Q: The target is a DUF493 domain-containing protein from Acidiferrobacter: MATNGHDGKAPEILTFPCTIDIKAVGKHSPRFEALVHEIVSRHIGPQDLLSCTSRESRGGNYLAITLTIRATARTQLDAIYEALSARPEVLMAL

The starting design is a 63-residue minibinder: MSEEERKAIRKTLDRAEYRKRKLDEMKESGDEELYRFAKKEFSPSYGSGGFEKQIDKLRKLLQ

A model of the two together, with the target as the first chain:
Amino acid sequence: MATNGHDGKAPEILTFPCTIDIKAVGKHSPRFEALVHEIVSRHIGPQDLLSCTSRESRGGNYLAITLTIRATARTQLDAIYEALSARPEVLMAL
Amino acid sequence: MSEEERKAIRKTLDRAEYRKRKLDEMKESGDEELYRFAKKEFSPSYGSGGFEKQIDKLRKLLQ
Repeated sequence: MATNGHDGKAPEILTFPCTIDIKAVGKHSPRFEALVHEIVSRHIGPQDLLSCTSRESRGGNYLAITLTIRATARTQLDAIYEALSARPEVLMAL
Repeated sequence: MSEEERKAIRKTLDRAEYRKRKLDEMKESGDEELYRFAKKEFSPSYGSGGFEKQIDKLRKLLQ
């Protein structure tokens, strides 16, 4: 799974455009899901959001949002990660 | 190595350190539901020697 673009291989392994999963974990709420979707959507083209799925923690208190996107540049991907990790609602992003 | 490559490696390292820090915070908080969930969600990236190995490798490249 392409998550960071630098998973132990040379920085040039990612060839753009490419398909990448963006994952964020936070407290389970409709607001969290909408927030993650909004942040990612602002950095991609309107046709580049390929899918959005979610998974709940065993107790239902936490949510993992996975957005599959078509990324067109490394700087775009870096900006998405920086925007997600800057939000206190995002407990962890990949 | 080029300045562009060094900057990209620094950003990748910063993200790996961020993720390790967040997992450590979750472990220390005592919230087992959150910790287990986050660990499972990132298991492919965190596996045997995951974040620590990635961090060590990236730091070596910057030296």

How does it sit?

A: All structures and binding outcomes here are computed predictions, not measurements. On the binder's first helix, Lys11 and Arg15 form salt bridges with target Glu82 and Asp78, respectively, while Met26 rests on target Leu91 and Met92. The second helix lies against the target's strands and its loop from Ser57 to Asn61.

Q: What do the binder mutations Y18N and F37D do in the first round?

A: Together they are expected to hurt badly. Originally, binder Phe37 on the second helix covers a patch including target Val25, Tyr62 and Ala64, while Tyr18 on the first only grazes the target. The mutant cannot be placed reliably. Putting a charge on that largely nonpolar patch is a plausible cause, though the mutations aren't separated.

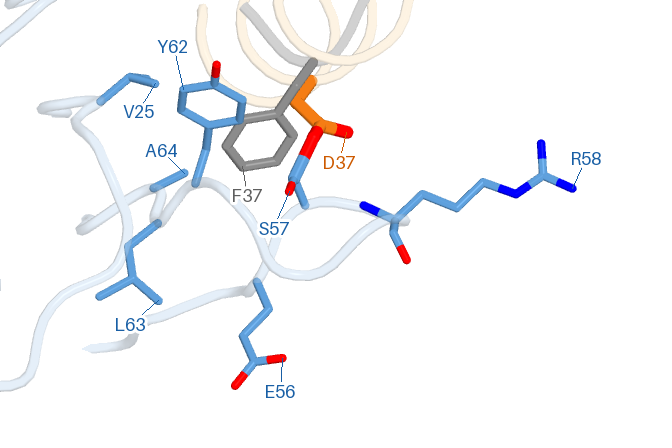
F37D near target Val25, Tyr62 and Ala64, with the old side chain gray, the new one orange and target residues blue. Each close-up shows one of several predicted models, with close polar atoms joined by dashes; a bond that most other predictions lack is treated as absent in the text.

Q: What about M26E?

A: The modelled interaction gets much weaker. Binder Met26 fits against target Leu91 and Met92, whereas glutamate only brushes Met92. A carboxylate probably suits this greasy surface poorly.

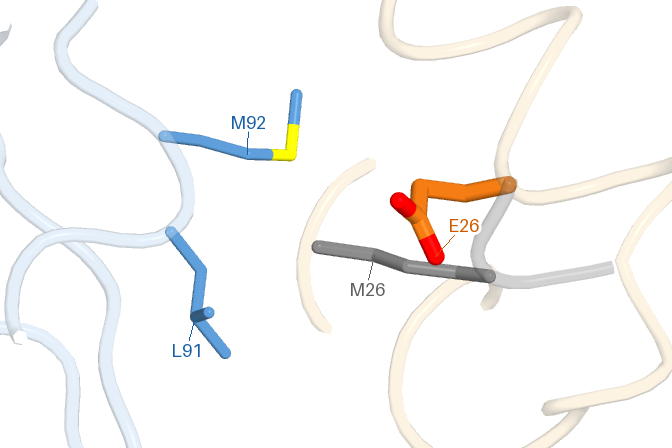
M26E beside target Leu91 and Met92.

Q: And E33Y with E41M, on the second helix?

A: This pair is predicted to impair binding. Binder Glu33 hydrogen-bonds to target Ser57, Asn61 and the loop's backbone, while tyrosine finds no lasting contact. Binder Met41 still touches target Lys23 and Ala64 but lacks glutamate's salt bridge to Arg55. Either missing carboxylate could matter.

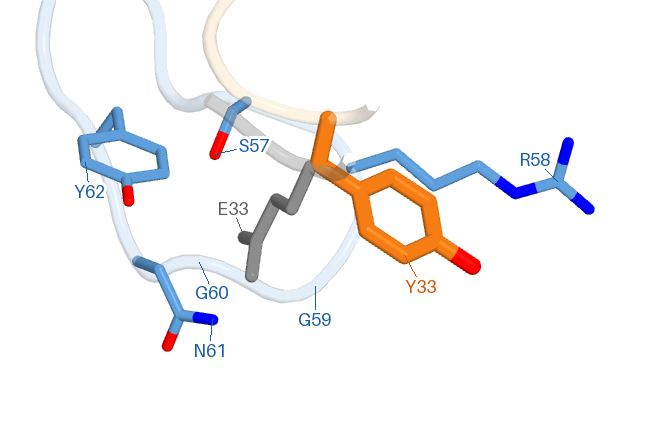
E33Y at the target stretch from Ser57 to Tyr62.

Q: How does S45A fare?

A: Predicted binding stays about level. Binder Ser45, on the second helix, only skims target Thr3 and Leu94, so little seems lost when alanine makes no stable contact.

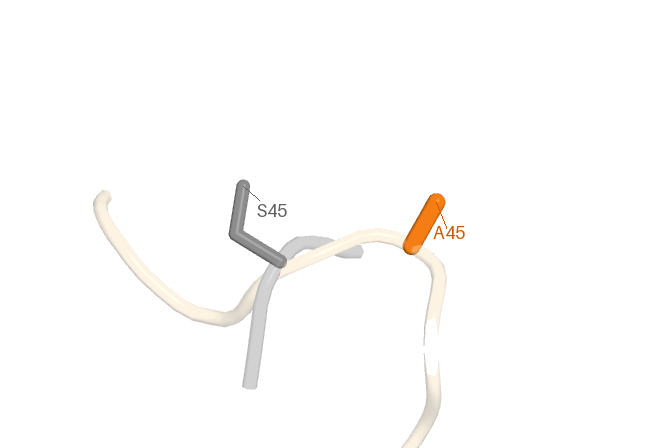
S45A, with the old binder laid onto the new pose and no target residue close enough to draw.

Q: What happens with D14N?

A: It is computed to be neutral. Neither side chain at this first-helix position engages the target consistently.

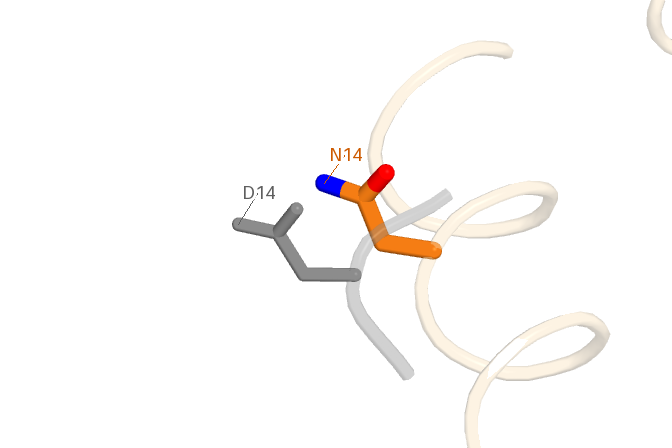
D14N, with no target residue near enough to show.

Q: And K40R?

A: The modelled interaction hardly changes. On the binder's second helix, arginine adds packing against target Arg55 but, like lysine, puts one positive charge beside another.

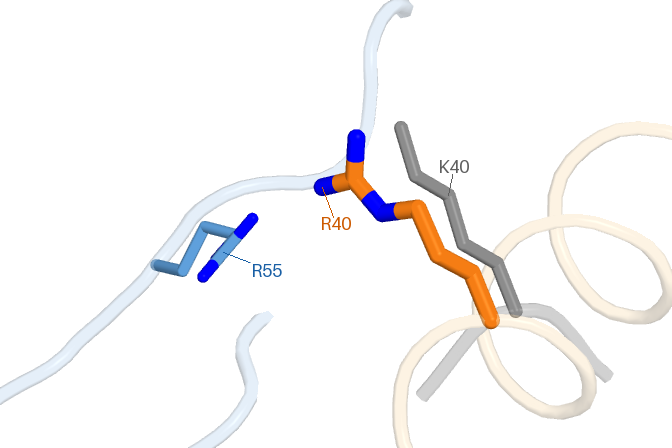
K40R next to target Arg55.

Q: What comes of L34F plus K57T?

A: The combination is computed to be unfavorable. Binder Leu34, on the second helix, touches target Tyr62 and Leu91. Phenylalanine also reaches Val25 and Met92, but binder Met26 loses target Leu91. On the third helix, K57T removes only a faint contact with target Gly8.

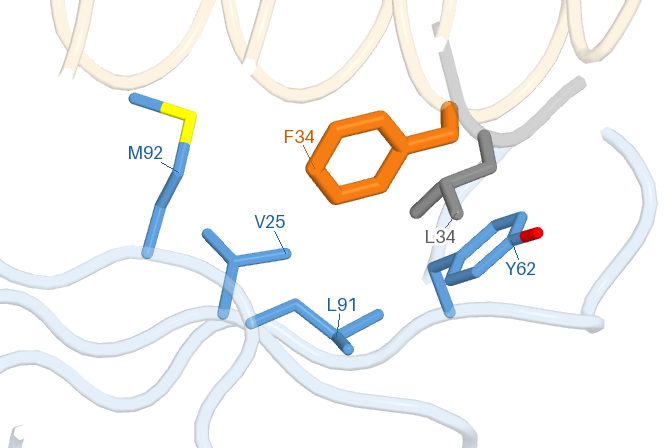
L34F among target Val25, Tyr62, Leu91 and Met92.

Q: And L34F alone?

A: It too is expected to hurt, so the setback doesn't require K57T. The ring again gains target Val25 while binder Met26 loses target Leu91, suggesting that the extra bulk displaces a useful neighbor.

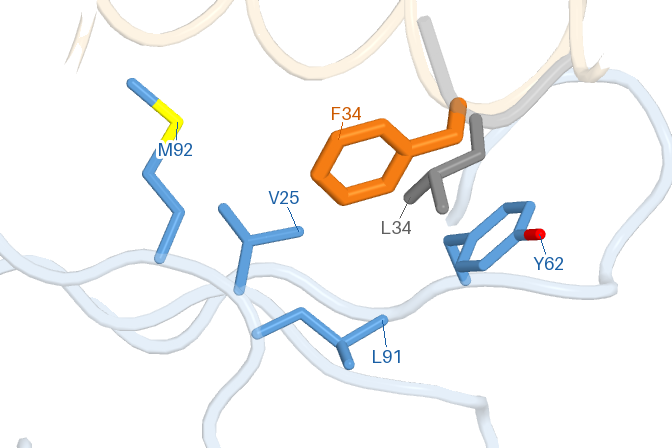
L34F alone, with target Val25, Tyr62, Leu91 and Met92.

Q: What does L34V do there?

A: It makes no appreciable difference to predicted binding. Valine keeps target Tyr62 and lets go of Leu91, so a smaller aliphatic group appears tolerable.

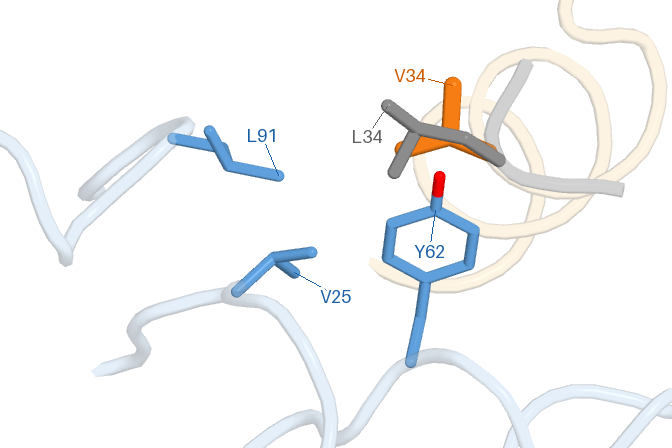
L34V near target Val25, Tyr62 and Leu91.

Q: How about M26L with E33K?

A: They are predicted to impair binding severely. Binder Met26 had covered target Leu91 and Met92, and binder Glu33 had held the target loop, but the mutant has no dependable placement. Lysine cannot accept hydrogen bonds as glutamate does, which may explain it, though M26L could contribute.

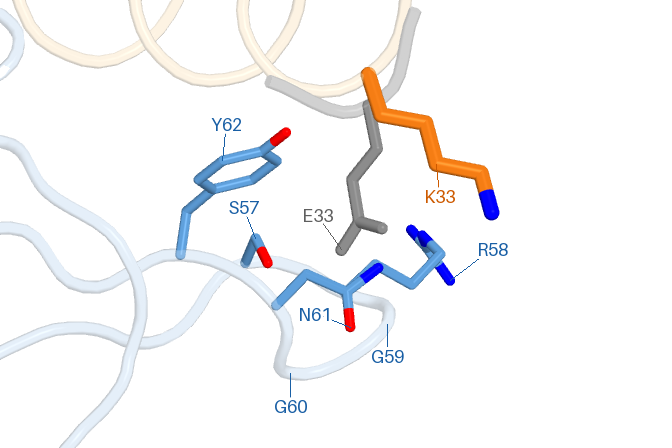
E33K by target Ser57 through Tyr62.

Q: And K22S, on the first helix?

A: It is expected neither to help nor to hurt. Binder Lys22 leans on target Met92, while serine only just reaches Leu91 and Met92, so that packing looks dispensable. The starting sequence remains the best design so far.

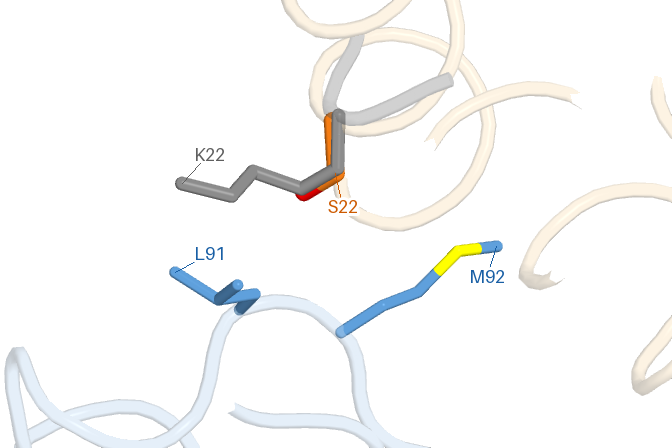
K22S near target Leu91 and Met92.

Q: What does Y18D bring?

A: The modelled interaction gets stronger, and this becomes the best design so far. Binder Tyr18 loosely borders target Ser85 and Leu91 through Ala93, while aspartate just grazes Tyr81. Binder Arg15 gains a salt bridge to target Glu82, and binder Lys22 leaves target Met92. The benefit may be indirect, since the aspartate's own contacts don't explain it.

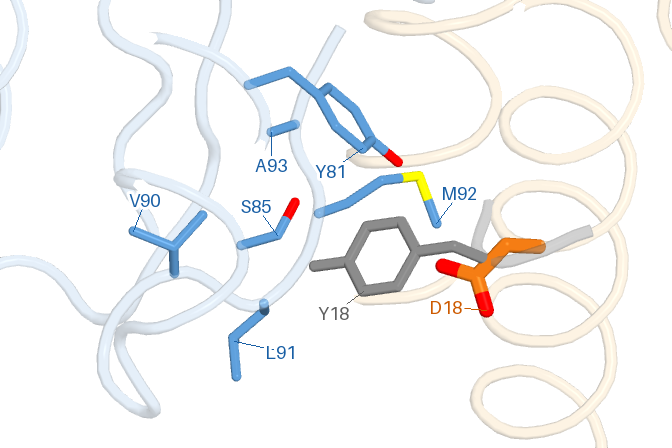
Y18D with target Tyr81, Ser85 and Val90 through Ala93.

Q: With Y18D carried forward, what do R19W and L23M do?

A: These first-helix mutations are computed to be unfavorable together. Binder Trp19 meets target Met92 and Leu94 as arginine did, and binder Met23 sits more firmly on Met92 than leucine did. However, binder Arg15 loses target Glu82 and binder Met26 loses target Leu91, which may outweigh the added packing.

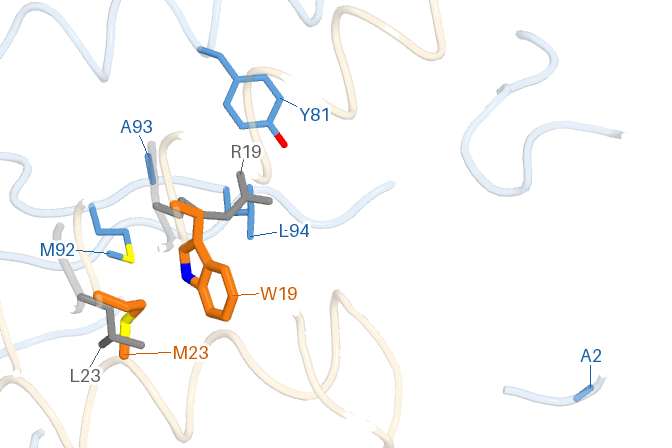
R19W and L23M near target Tyr81, Met92, Ala93 and Leu94.

Q: What about R15N?

A: The modelled interaction gets weaker. Binder Arg15 pairs with Asp78 and Glu82 on the target's helix and lies against Tyr81. Asparagine retains only Tyr81, probably because it lacks the reach and charge for this acidic patch.

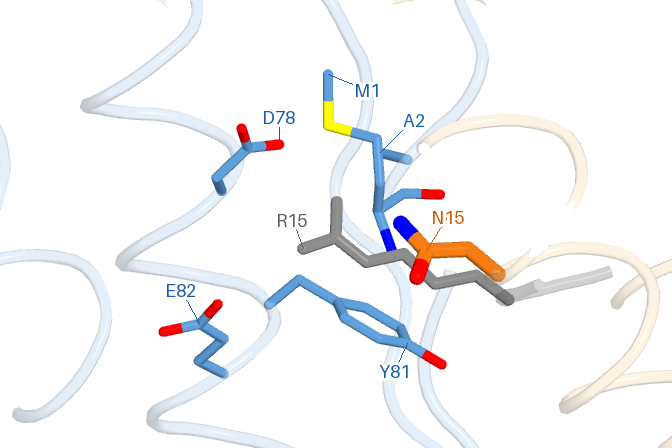
R15N facing target Asp78, Tyr81 and Glu82.

Q: And L34W?

A: It is expected to hurt greatly. Tryptophan adds target Val25 and Met92 to leucine's contacts, yet binder Met26 again loses target Leu91, and binder Arg15 loses target Glu82. With valine neutral and phenylalanine unfavorable, the predictions suggest a size limit here.

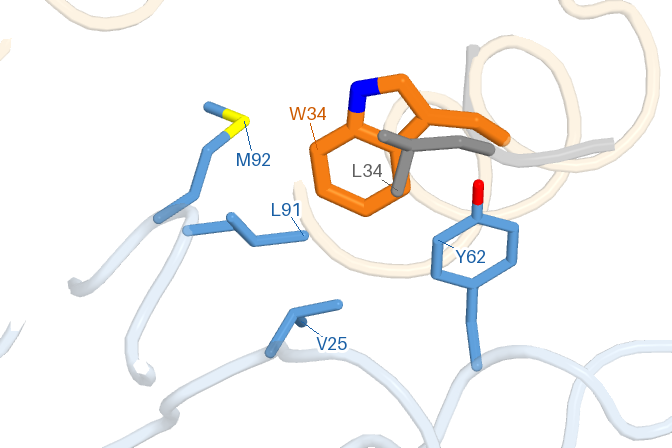
L34W among target Val25, Tyr62, Leu91 and Met92.

Q: How does a round with R15K and F42R go?

A: The pair is predicted to impair binding. Binder Lys15 keeps target Asp78 and Tyr81 but misses Glu82 and sits near positive Arg74. On the second helix, binder Phe42 had covered target Lys23 through Val25 and Met92 through Leu94, whereas arginine merely brushes Leu94. Both the lost charge pairing and the lost nonpolar packing could contribute.

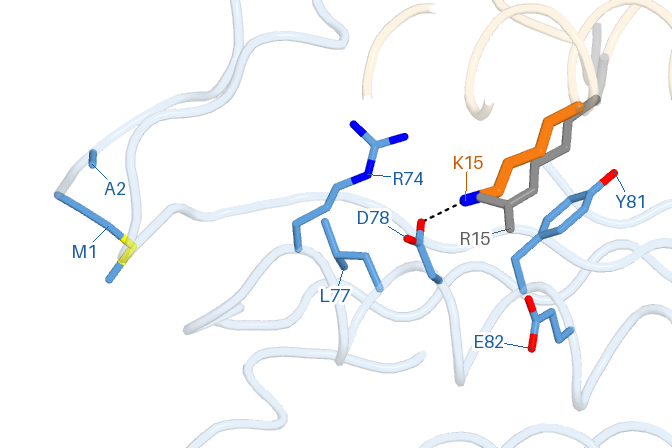
R15K with target Arg74, Asp78, Tyr81 and Glu82.

Q: What about E33D with P44E?

A: They are predicted to improve binding, and both join Y18D in the best design so far. Binder Asp33 preserves hydrogen bonds to target Ser57, Asn61 and the loop backbone, now reaching Arg58 instead of Gly60. On the second helix, binder Pro44 had no steady partner, but Glu44 forms salt bridges with target Lys23 and Arg55. That charge match is an appealing explanation, although neither mutation is tested alone.

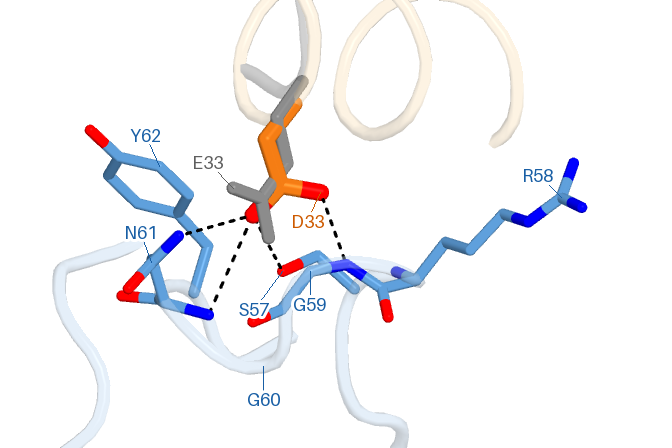
E33D alongside target Ser57 through Tyr62.

Q: And F42W with E44K?

A: The computed effect is unfavorable. Binder Phe42 by now only skims target Met92 and Leu94, and tryptophan settles against Leu94. Binder Lys44 gives up the salt bridges to target Lys23 and Arg55 and brings a like charge near Arg55. Charge reversal is a likely cause, but tryptophan's share is unknown.

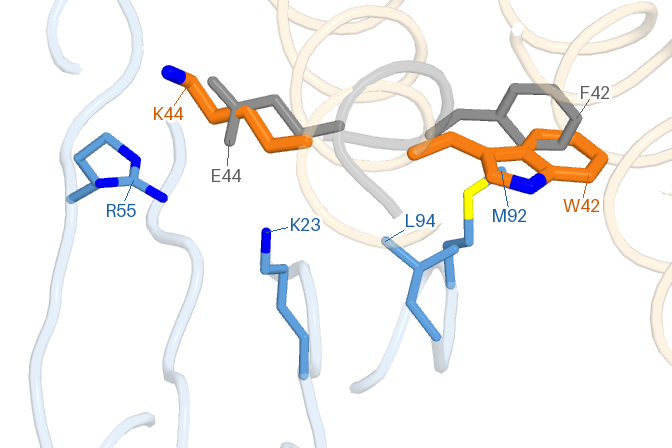
E44K and F42W near target Lys23, Arg55, Met92 and Leu94.

Q: Which design is best overall?

A: The one carrying Y18D, E33D and P44E. Its modelled interaction is much stronger than the starting design's, and its interface is predicted with confidence. Its sequence is: MSEEERKAIRKTLDRAEDRKRKLDEMKESGDEDLYRFAKKEFSESYGSGGFEKQIDKLRKLLQ

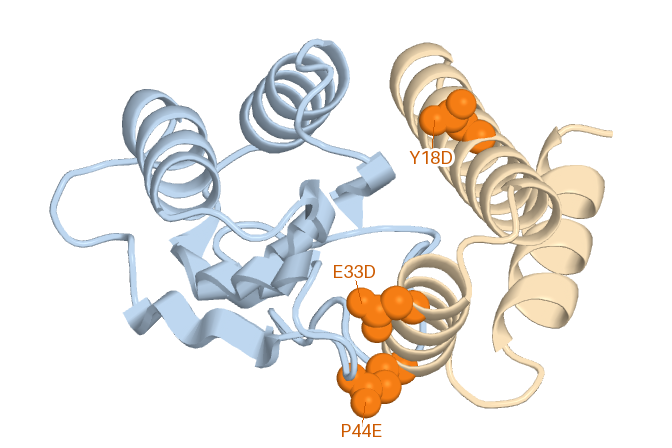
The final complex, with the target pale blue, the binder pale orange and side chains that differ from the start as orange spheres.

Q: So what does this target want from a binder?

A: The predictions favor a nonpolar center flanked by matching charges. In the center, binder Met26 covers target Leu91 and Met92, aromatic Phe37 lies over target Val25, Tyr62 and Ala64, and position 34 takes a modest aliphatic side chain such as leucine or valine.

Around these, the favored binder offers long, positive side chains at 11 and 15 to target Asp78 and Glu82, and carboxylates at 41 and 44 to target Lys23 and Arg55. Another carboxylate at 33 hydrogen-bonds to the target loop, and aspartate is preferred to tyrosine at 18. Support for binder positions 33, 37, 41 and 44 is less direct, resting on contacts and paired mutations.

The predictions argue against glutamate at 26, aromatic bulk at 34 and a short, neutral residue at 15, and probably against charging 37 or removing the acids at 33, 41 and 44. A bigger side chain that touches more of the target can still be computed to hurt when its neighbors lose their contacts.